# Designing a minibinder against the acetylase RimI

This site on ribosomal protein S18 acetylase RimI, from Actinomycetes, poses a problem of mixed chemistry. Aromatic and aliphatic side chains lie among charged groups, histidines and exposed backbone, so a binder must cover nonpolar surface without leaving polar groups unpaired. The starting design is a 65-residue minibinder.

Target: MPAEHDPRLVTLRPVTLDDAEAYVRCHVDCLTETYAAIMPPAFAEQHRQAIPDTVAQTRAAWAAADEQPEPRTHAWLARDPDGEVVGVVRSGPGTQDWERALGAPPTDVGWQLHHLYTRARTHGTGLGRRLLDAAVGDHATYLWILDGNPRADRFYRRHGFAPDGGTLTCGPSWFHRPMYRLVRPPAR

Starting binder: MRGMSKREMRAYVIRVARAFGEEPFWTPDDIDKLADRVAKFSRDEREFKRKVRRFFRDSRFNIIN

The two are predicted to dock like this:
Amino acid sequence: MPAEHDPRLVTLRPVTLDDAEAYVRCHVDCLTETYAAIMPPAFAEQHRQAIPDTVAQTRAAWAAADEQPEPRTHAWLARDPDGEVVGVVRSGPGTQDWERALGAPPTDVGWQLHHLYTRARTHGTGLGRRLLDAAVGDHATYLWILDGNPRADRFYRRHGFAPDGGTLTCGPSWFHRPMYRLVRPPAR
Amino acid sequence: MRGMSKREMRAYVIRVARAFGEEPFWTPDDIDKLADRVAKFSRDEREFKRKVRRFFRDSRFNIIN
């Protein structure tokens, strides 16, 4: 009976080292689901091929963060009742070096939503909002959203984000797609 | 930026792109643009190399929906 559960029975928790492979696989599955219509097949193939290295890098980053008294980057995941990871989120300081390397315009907002993805089968259940709140709390926060993702744009605008006029072009492995910055002020 | 020629910077970017499986996506112009931009906010070779590695590590999975 594990296939017949309410998607709202999803539990959220901060990541542990043992979560790294499941986290990365969920992230890549979500990238595939999200961008299949607007990216060439090489996009998904390249992310899938990178899974072992990405898992290793993720474990290393989380292990290093565990050694710090006040880690600056936060990651959460969501599991359904069968134990499958169905959502991933990461937040932390901006502006990151990769943003500067691509020419990002400056911002005074110091907290960044690095990524937030949920599996398509969980959409419409409130999971995205729960992950967003866990990752960013009351921080003034910015994020980069890819042009051509109207579902995500509507989601963030509903949750208080608005464009600040900042734009950026992705790197070559994201096929130079344009992206724009959304900002949410701190909670009152 | 101290300690690296333009040729050395380009070679390093190519080496890191290859290590991350990114090289097939990058044209020579893409390589040069990245090298030039990272060099502008790097003081020396150590910073340049670290920031190039951070670019390939972070940019692939830091682009938000």

All structures and binding changes described here are computed, with none measured in the laboratory. Each round mutates the binder and compares the result with the parent sequence, the best design so far.

## Round 1: Phe41→Met + Phe55→Tyr

Relative to the parent sequence, Phe41→Met + Phe55→Tyr leaves predicted binding about unchanged. In binder helix 2, Met41 keeps phenylalanine's contacts with target Asp97, Arg100 and Ala101. In helix 3, Tyr55 still lies against target Trp98 and Leu102 but leaves Ala101. Both replacements offer broad nonpolar surfaces, which may explain the tolerance. Neither is carried forward.

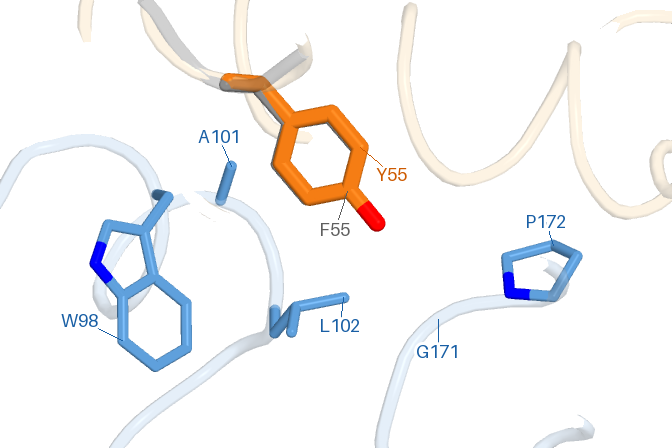
Phe55→Tyr near target Trp98, Ala101 and Leu102, with the old side chain gray, the new one orange and target residues blue. Here and below, any dashes link polar atoms that lie close in one sampled model; the text follows the consensus of the predictions, so the two can differ.

## Round 2: Ile63→Gly + Ile64→Pro

In silico, Ile63→Gly + Ile64→Pro should raise affinity, and the variant becomes the parent sequence. In the binder's C-terminal loop, Ile63 originally contacts target Cys170, Trp174 and Met179 and hydrogen-bonds through its backbone to Tyr117. Pro64 inherits these partners and adds target Ile145 and Leu146, while Gly63 makes only glancing contact. Binder Asn65 gains a hydrogen bond to the backbone of target Leu113, a former neighbor of Ile64.

The tail thus appears to slip by one residue. Flexible glycine beside rigid proline may favor this path, although their contributions cannot be separated.

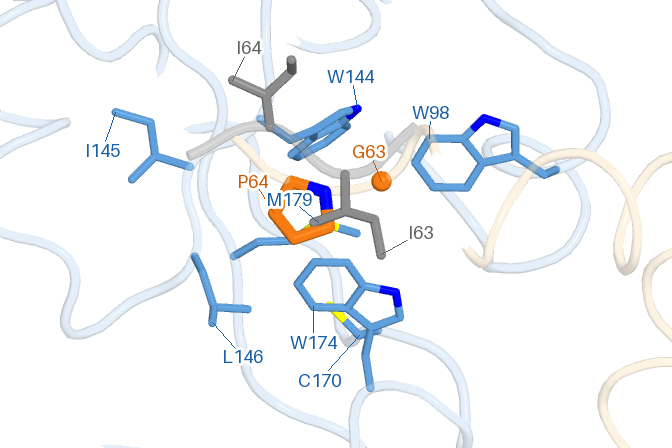
Ile63→Gly + Ile64→Pro among target Trp98, Trp144, Ile145, Leu146, Trp174 and Met179.

## Round 3: Trp26→Tyr + Glu47→Asp

Trp26→Tyr + Glu47→Asp seems inconsequential for modelled binding, and the parent sequence stays. Either aromatic ring at binder loop position 26 rests on target Pro172, a common pairing for proline. Position 47, in helix 3, has no persistent target contact with either acid.

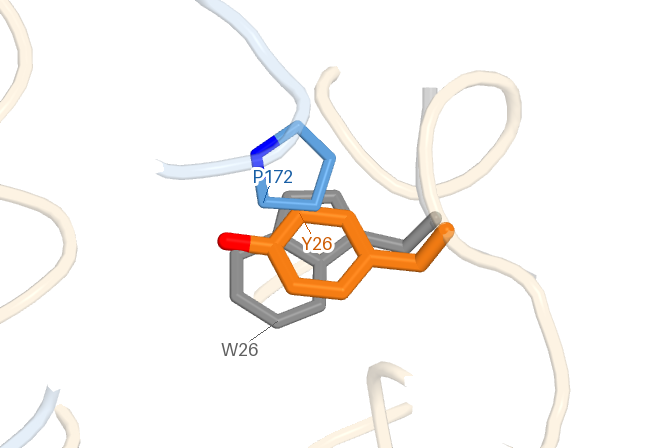
Trp26→Tyr beside target Pro172.

## Round 4: Trp26→Tyr + Lys51→Arg

With the parent sequence as the baseline, Trp26→Tyr + Lys51→Arg lowers predicted affinity and is discarded. Tyr26 again contacts target Pro172. In helix 3, Arg51 adds a salt bridge to lysine's existing contact with target Asp97, but binder Phe41 loses touch with that aspartate. Since Tyr26 is tolerated in round 3, the bulkier arginine is the likelier cause, despite its charge pairing.

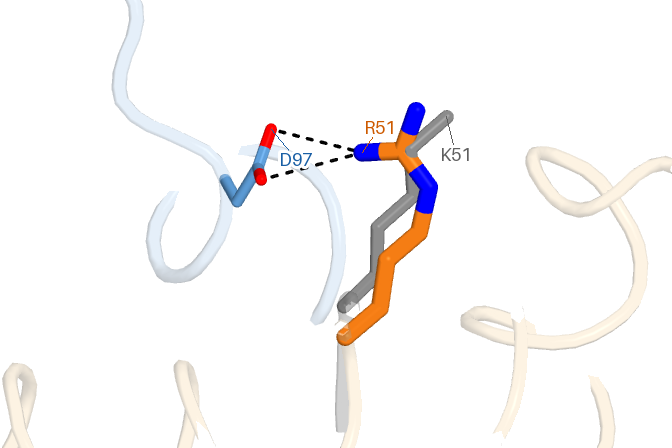
Lys51→Arg beside target Asp97.

## Round 5: Phe55→Tyr + Phe61→Leu

Phe55→Tyr + Phe61→Leu roughly ties with the parent sequence in predicted binding and is not adopted. Tyr55 again gives up target Ala101. At the end of helix 3, Leu61 retains target His27, His47 and Thr54 but no longer reaches Val28, Leu31 or Ala50. The full reach of the phenyl ring appears dispensable here.

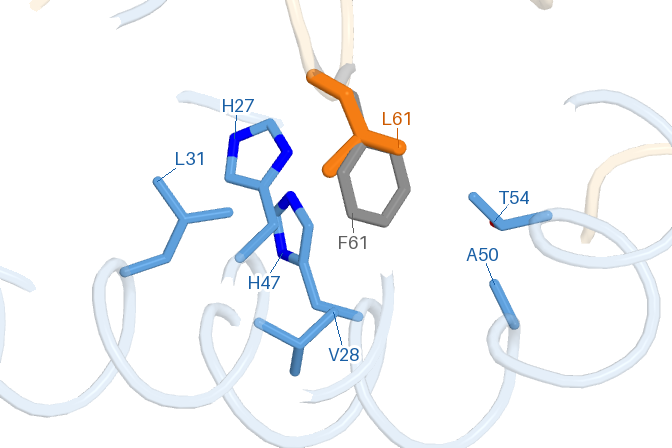
Phe61→Leu among target His27, Val28, Leu31, His47, Ala50 and Thr54.

## Round 6: Phe41→Met + Ser59→Leu

With Phe41→Met + Ser59→Leu, computed binding deteriorates sharply, so the parent sequence stands. Met41 loses target Ala101. In helix 3, Ser59 lies against target Trp98, whereas Leu59 only grazes Ser173, and neighboring binder Arg60 loses hydrogen bonds to target Gln46 and His47. Met41 is tolerated in round 1, suggesting that leucine fits poorly at position 59.

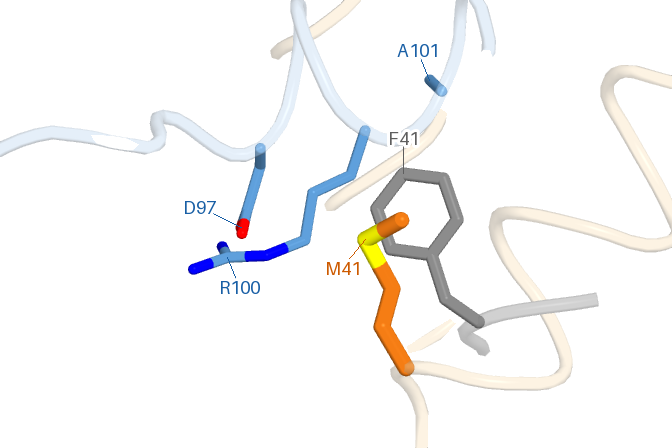
Phe41→Met near target Asp97, Arg100 and Ala101.

## Round 7: Asp30→Glu + Gly63→Gln

Asp30→Glu + Gly63→Gln is expected to lower affinity greatly and is dropped. In helix 2, Glu30 preserves the hydrogen bond to target His176 but leaves Pro172. Gln63 presses against target Trp98 and Trp174, where glycine makes little contact, while binder Asp58 and Ser59 lose Trp98. A side chain at position 63 may displace the preceding residues, though Glu30 could also contribute.

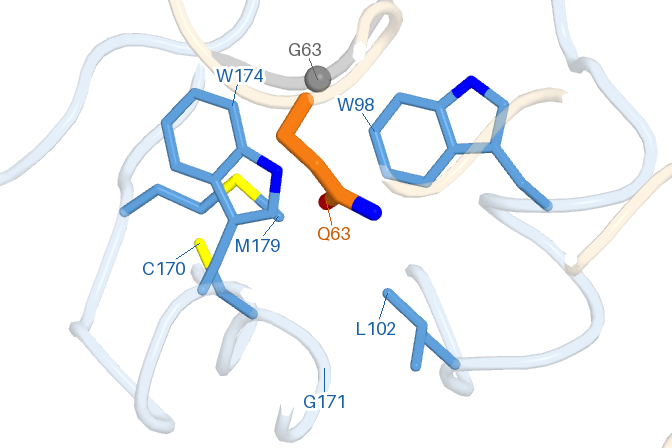
Gly63→Gln near target Trp98, Leu102, Cys170, Trp174 and Met179.

## Round 8: Arg57→Ser + Asp58→Met

Arg57→Ser + Asp58→Met appears favorable to predicted binding, and both mutations enter the parent sequence. Their own contacts, from helix 3, do not explain the gain. Ser57 loses arginine's faint contact with target Gln57, and Met58 merely brushes that residue, whereas Asp58 lies on target Trp98.

The benefit may come from repositioning. Binder Lys51 now forms a salt bridge with target Asp97, and binder Ser59 and Arg60 hydrogen-bond to target Ser173 and Thr54, respectively.

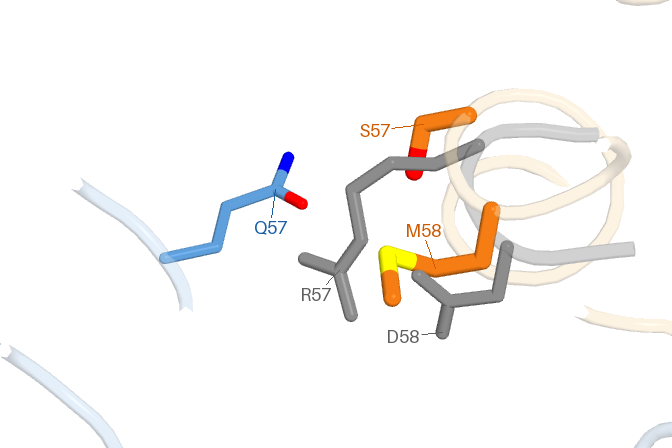
Arg57→Ser + Asp58→Met near target Gln57, with the old binder laid onto the new pose.

## Round 9: Met58→Ser + Pro64→Ser

Against the parent sequence, Met58→Ser + Pro64→Ser sharply reduces modelled affinity and is set aside. Ser58, like methionine, scarcely meets the target. Ser64 hydrogen-bonds to target Tyr35, Tyr117 and Leu146 but loses proline's packing against Trp144, Ile145, Trp174 and Met179. The binder's Lys51 salt bridge also disappears. New polar bonds seem a poor exchange for this nonpolar contact, though position 58 may share responsibility.

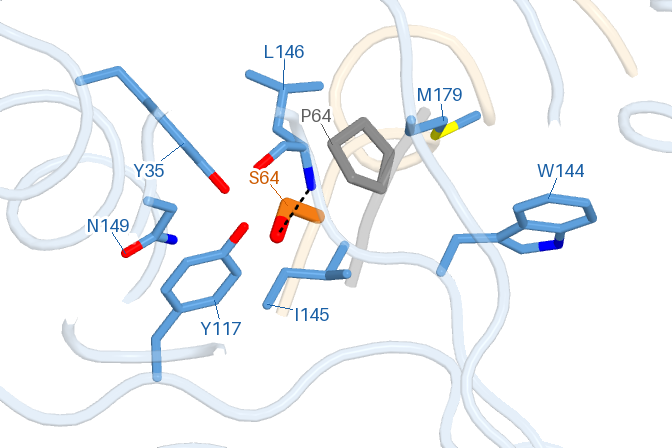
Pro64→Ser among target Tyr35, Tyr117, Trp144, Ile145, Leu146 and Met179.

## Round 10: Phe25→Gln + Pro64→His

Comparing Phe25→Gln + Pro64→His with the parent sequence, the predicted advantage lies heavily with the parent, which is kept. Loop residue Gln25 stays on target Pro172 and trades a backbone hydrogen bond to His176 for bonds to Gln46 and Pro172. His64 forms several hydrogen bonds but loses target Ile145, Trp174 and Met179. The resemblance to Ser64 suggests that this pocket prefers proline's nonpolar ring, although neither mutation is tested alone.

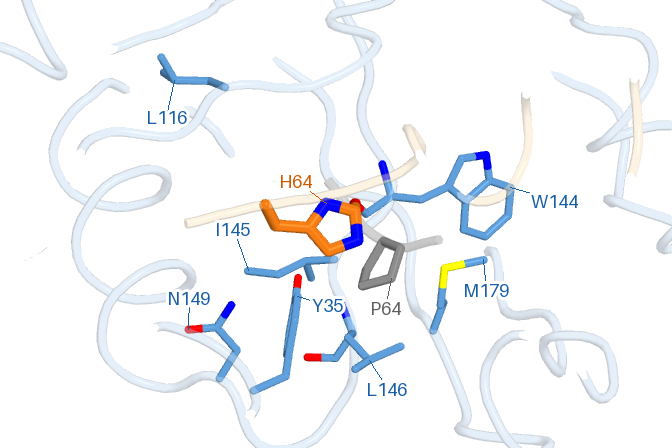
Pro64→His among target Tyr35, Trp144, Ile145, Leu146 and Met179, with the old binder laid onto the new pose.

## Round 11: Glu22→Val + Phe55→Tyr

With Glu22→Val + Phe55→Tyr, predicted binding deteriorates, and the parent sequence is retained. The shorter Val22 loses the loop's glutamate contact with target Pro172. Tyr55 keeps target Trp98 and Ala101 but leaves Leu102, while binder Leu34 and Val38 lose Ala101. Earlier tolerance of Tyr55 points toward Val22, but those tests involve different parents.

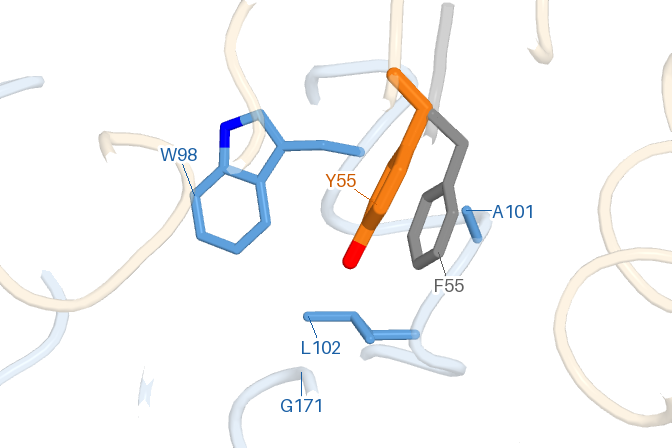
Phe55→Tyr near target Trp98, Ala101, Leu102 and Gly171.

## Round 12: Arg37→Tyr + Phe61→Val

In silico, Arg37→Tyr + Phe61→Val should lower affinity severely, so it is not kept. The variant has no reliable placement on the target. In the parent, Arg37 of helix 2 lies along target Ala101, Leu102 and Gly103 and hydrogen-bonds to the Leu102 backbone, while Phe61 contacts target Thr54. Tyrosine may fail to reproduce arginine's flexible reach, and β-branched valine may unsettle helix 3.

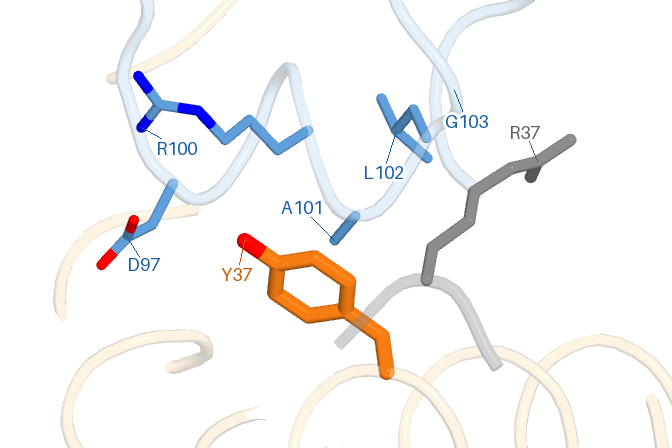
Arg37→Tyr near target Arg100, Ala101, Leu102 and Gly103.

## Round 13: Phe55→Met + Asn65→Asp

Phe55→Met + Asn65→Asp seems highly unfavorable to predicted binding and is discarded. No dependable pose emerges, so any explanation rests on the parent. There, Phe55 covers target Trp98, Ala101 and Leu102, and terminal Asn65 hydrogen-bonds with target Tyr35, Leu113, Tyr117, Trp144 and Tyr156. Aspartate would replace an amide donor with a negative charge in an enclosed site, while methionine removes an aromatic face. Either could be costly.

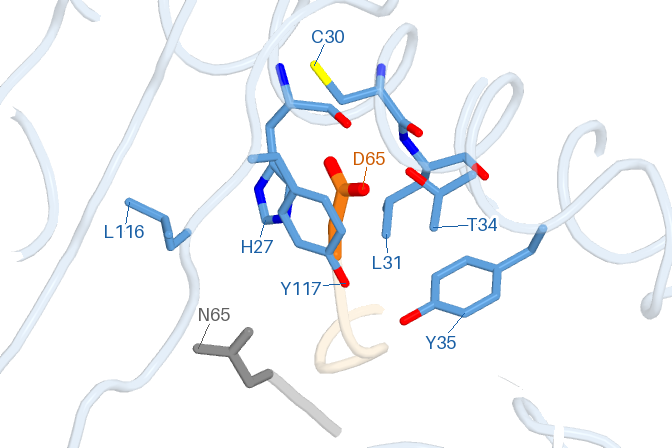
Asn65→Asp near target His27, Leu31, Tyr35, Leu116 and Tyr117, with the variant laid onto the earlier design's pose.

## Round 14: Arg37→His + Phe55→Lys

Taking the parent sequence as the baseline, Arg37→His + Phe55→Lys greatly lowers computed affinity and is rejected. The binding geometry is again uncertain. Histidine may be too short for arginine's bond to the target Leu102 backbone, and lysine would bring charge to the nonpolar patch around target Trp98 and Leu102. Their separate effects are unknown.

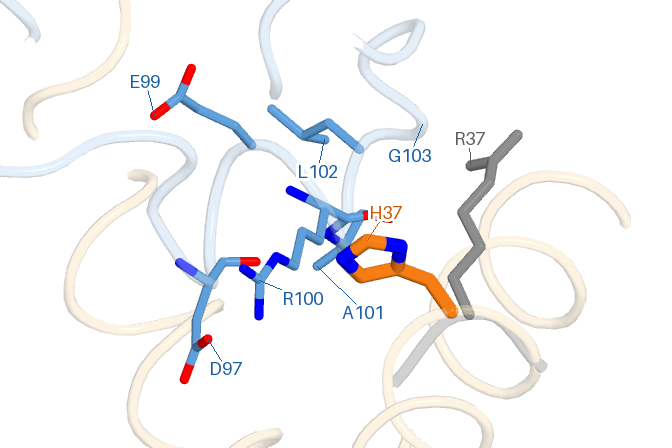
Arg37→His near target Arg100, Ala101, Leu102 and Gly103, with the variant laid onto the earlier design's pose.

## Round 15: Trp26→Asn + Lys51→Leu

Between Trp26→Asn + Lys51→Leu and the parent sequence, predicted binding favors the parent, which remains in place. Asn26 loses the contact that tryptophan and tyrosine both make with target Pro172. Leu51 still touches target Asp97 but cannot form a salt bridge. Both losses plausibly contribute.

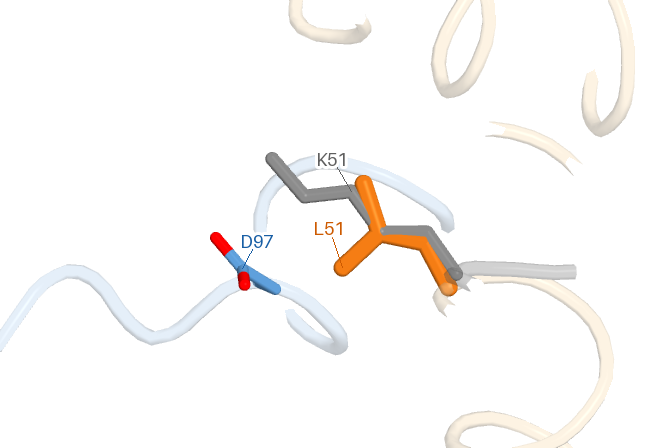
Lys51→Leu beside target Asp97.

## Round 16: Glu22→Gln + Ser59→Thr

With Glu22→Gln + Ser59→Thr, modelled binding falls steeply, and neither mutation is carried forward. Gln22 leaves target Pro172 and only skims Gln46 and Ser173. Thr59 exchanges serine's hydrogen bond to target Ser173 for a backbone bond to Trp174, and the binder's Lys51 salt bridge is lost. Together with Leu59, this suggests little room for added bulk at position 59, although Gln22 may also matter.

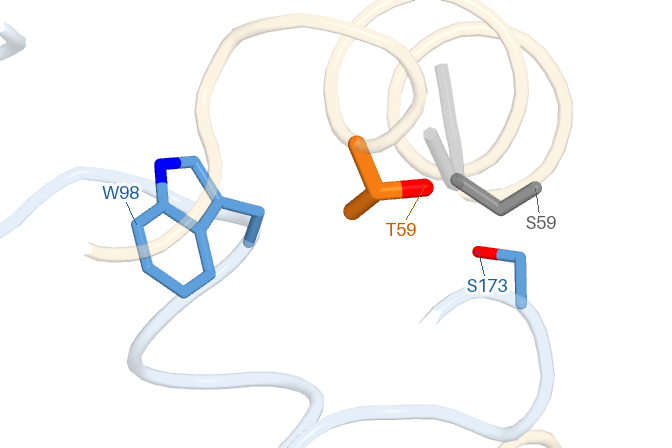
Ser59→Thr near target Trp98 and Ser173.

## The final design and what the target favors

The best design comes from round 8 and carries Arg57→Ser + Asp58→Met + Ile63→Gly + Ile64→Pro. It is predicted to bind far better than the starting sequence, with a confidently modelled interface.

Final binder: MRGMSKREMRAYVIRVARAFGEEPFWTPDDIDKLADRVAKFSRDEREFKRKVRRFFSMSRFNGPN

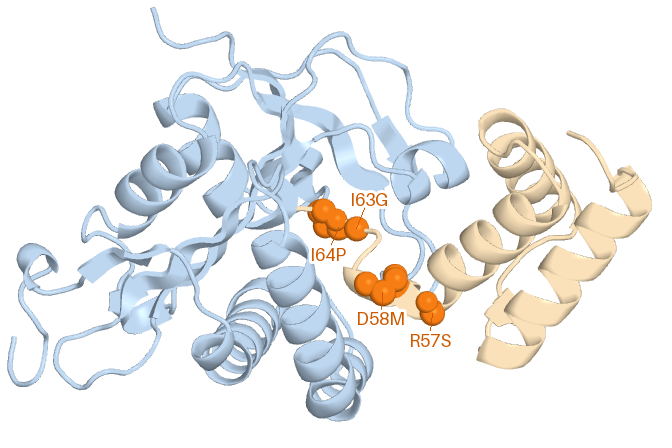
The whole final complex, with the target pale blue, the binder pale orange and side chains that differ from the start shown as orange spheres.

Because every round pairs two mutations, preferences at single positions are inferences. In the binder's tail, the predictions favor a flexible Gly63, a nonpolar Pro64 against target Trp144, Ile145, Leu146, Trp174 and Met179, and the amide of Asn65 near target Leu113 and Tyr156.

Along the binder's helices, they favor an aromatic residue at position 55 against target Trp98, Arg37 reaching the target Leu102 backbone, Lys51 paired with target Asp97, and a small Ser59 beside target Ser173. Ser57 and Met58 are favored together, apparently indirectly. Earlier parents tolerate methionine at position 41 and leucine at 61. In the binder loop facing target Pro172, Glu22 and an aromatic residue at position 26 are preferred.

The predictions argue against added bulk at binder positions 59 and 63, polar replacements for Pro64, and charge at 55 or 65. They also caution against choosing a mutation for a new hydrogen bond or salt bridge alone, since several weaker-scoring variants gain one while losing established packing.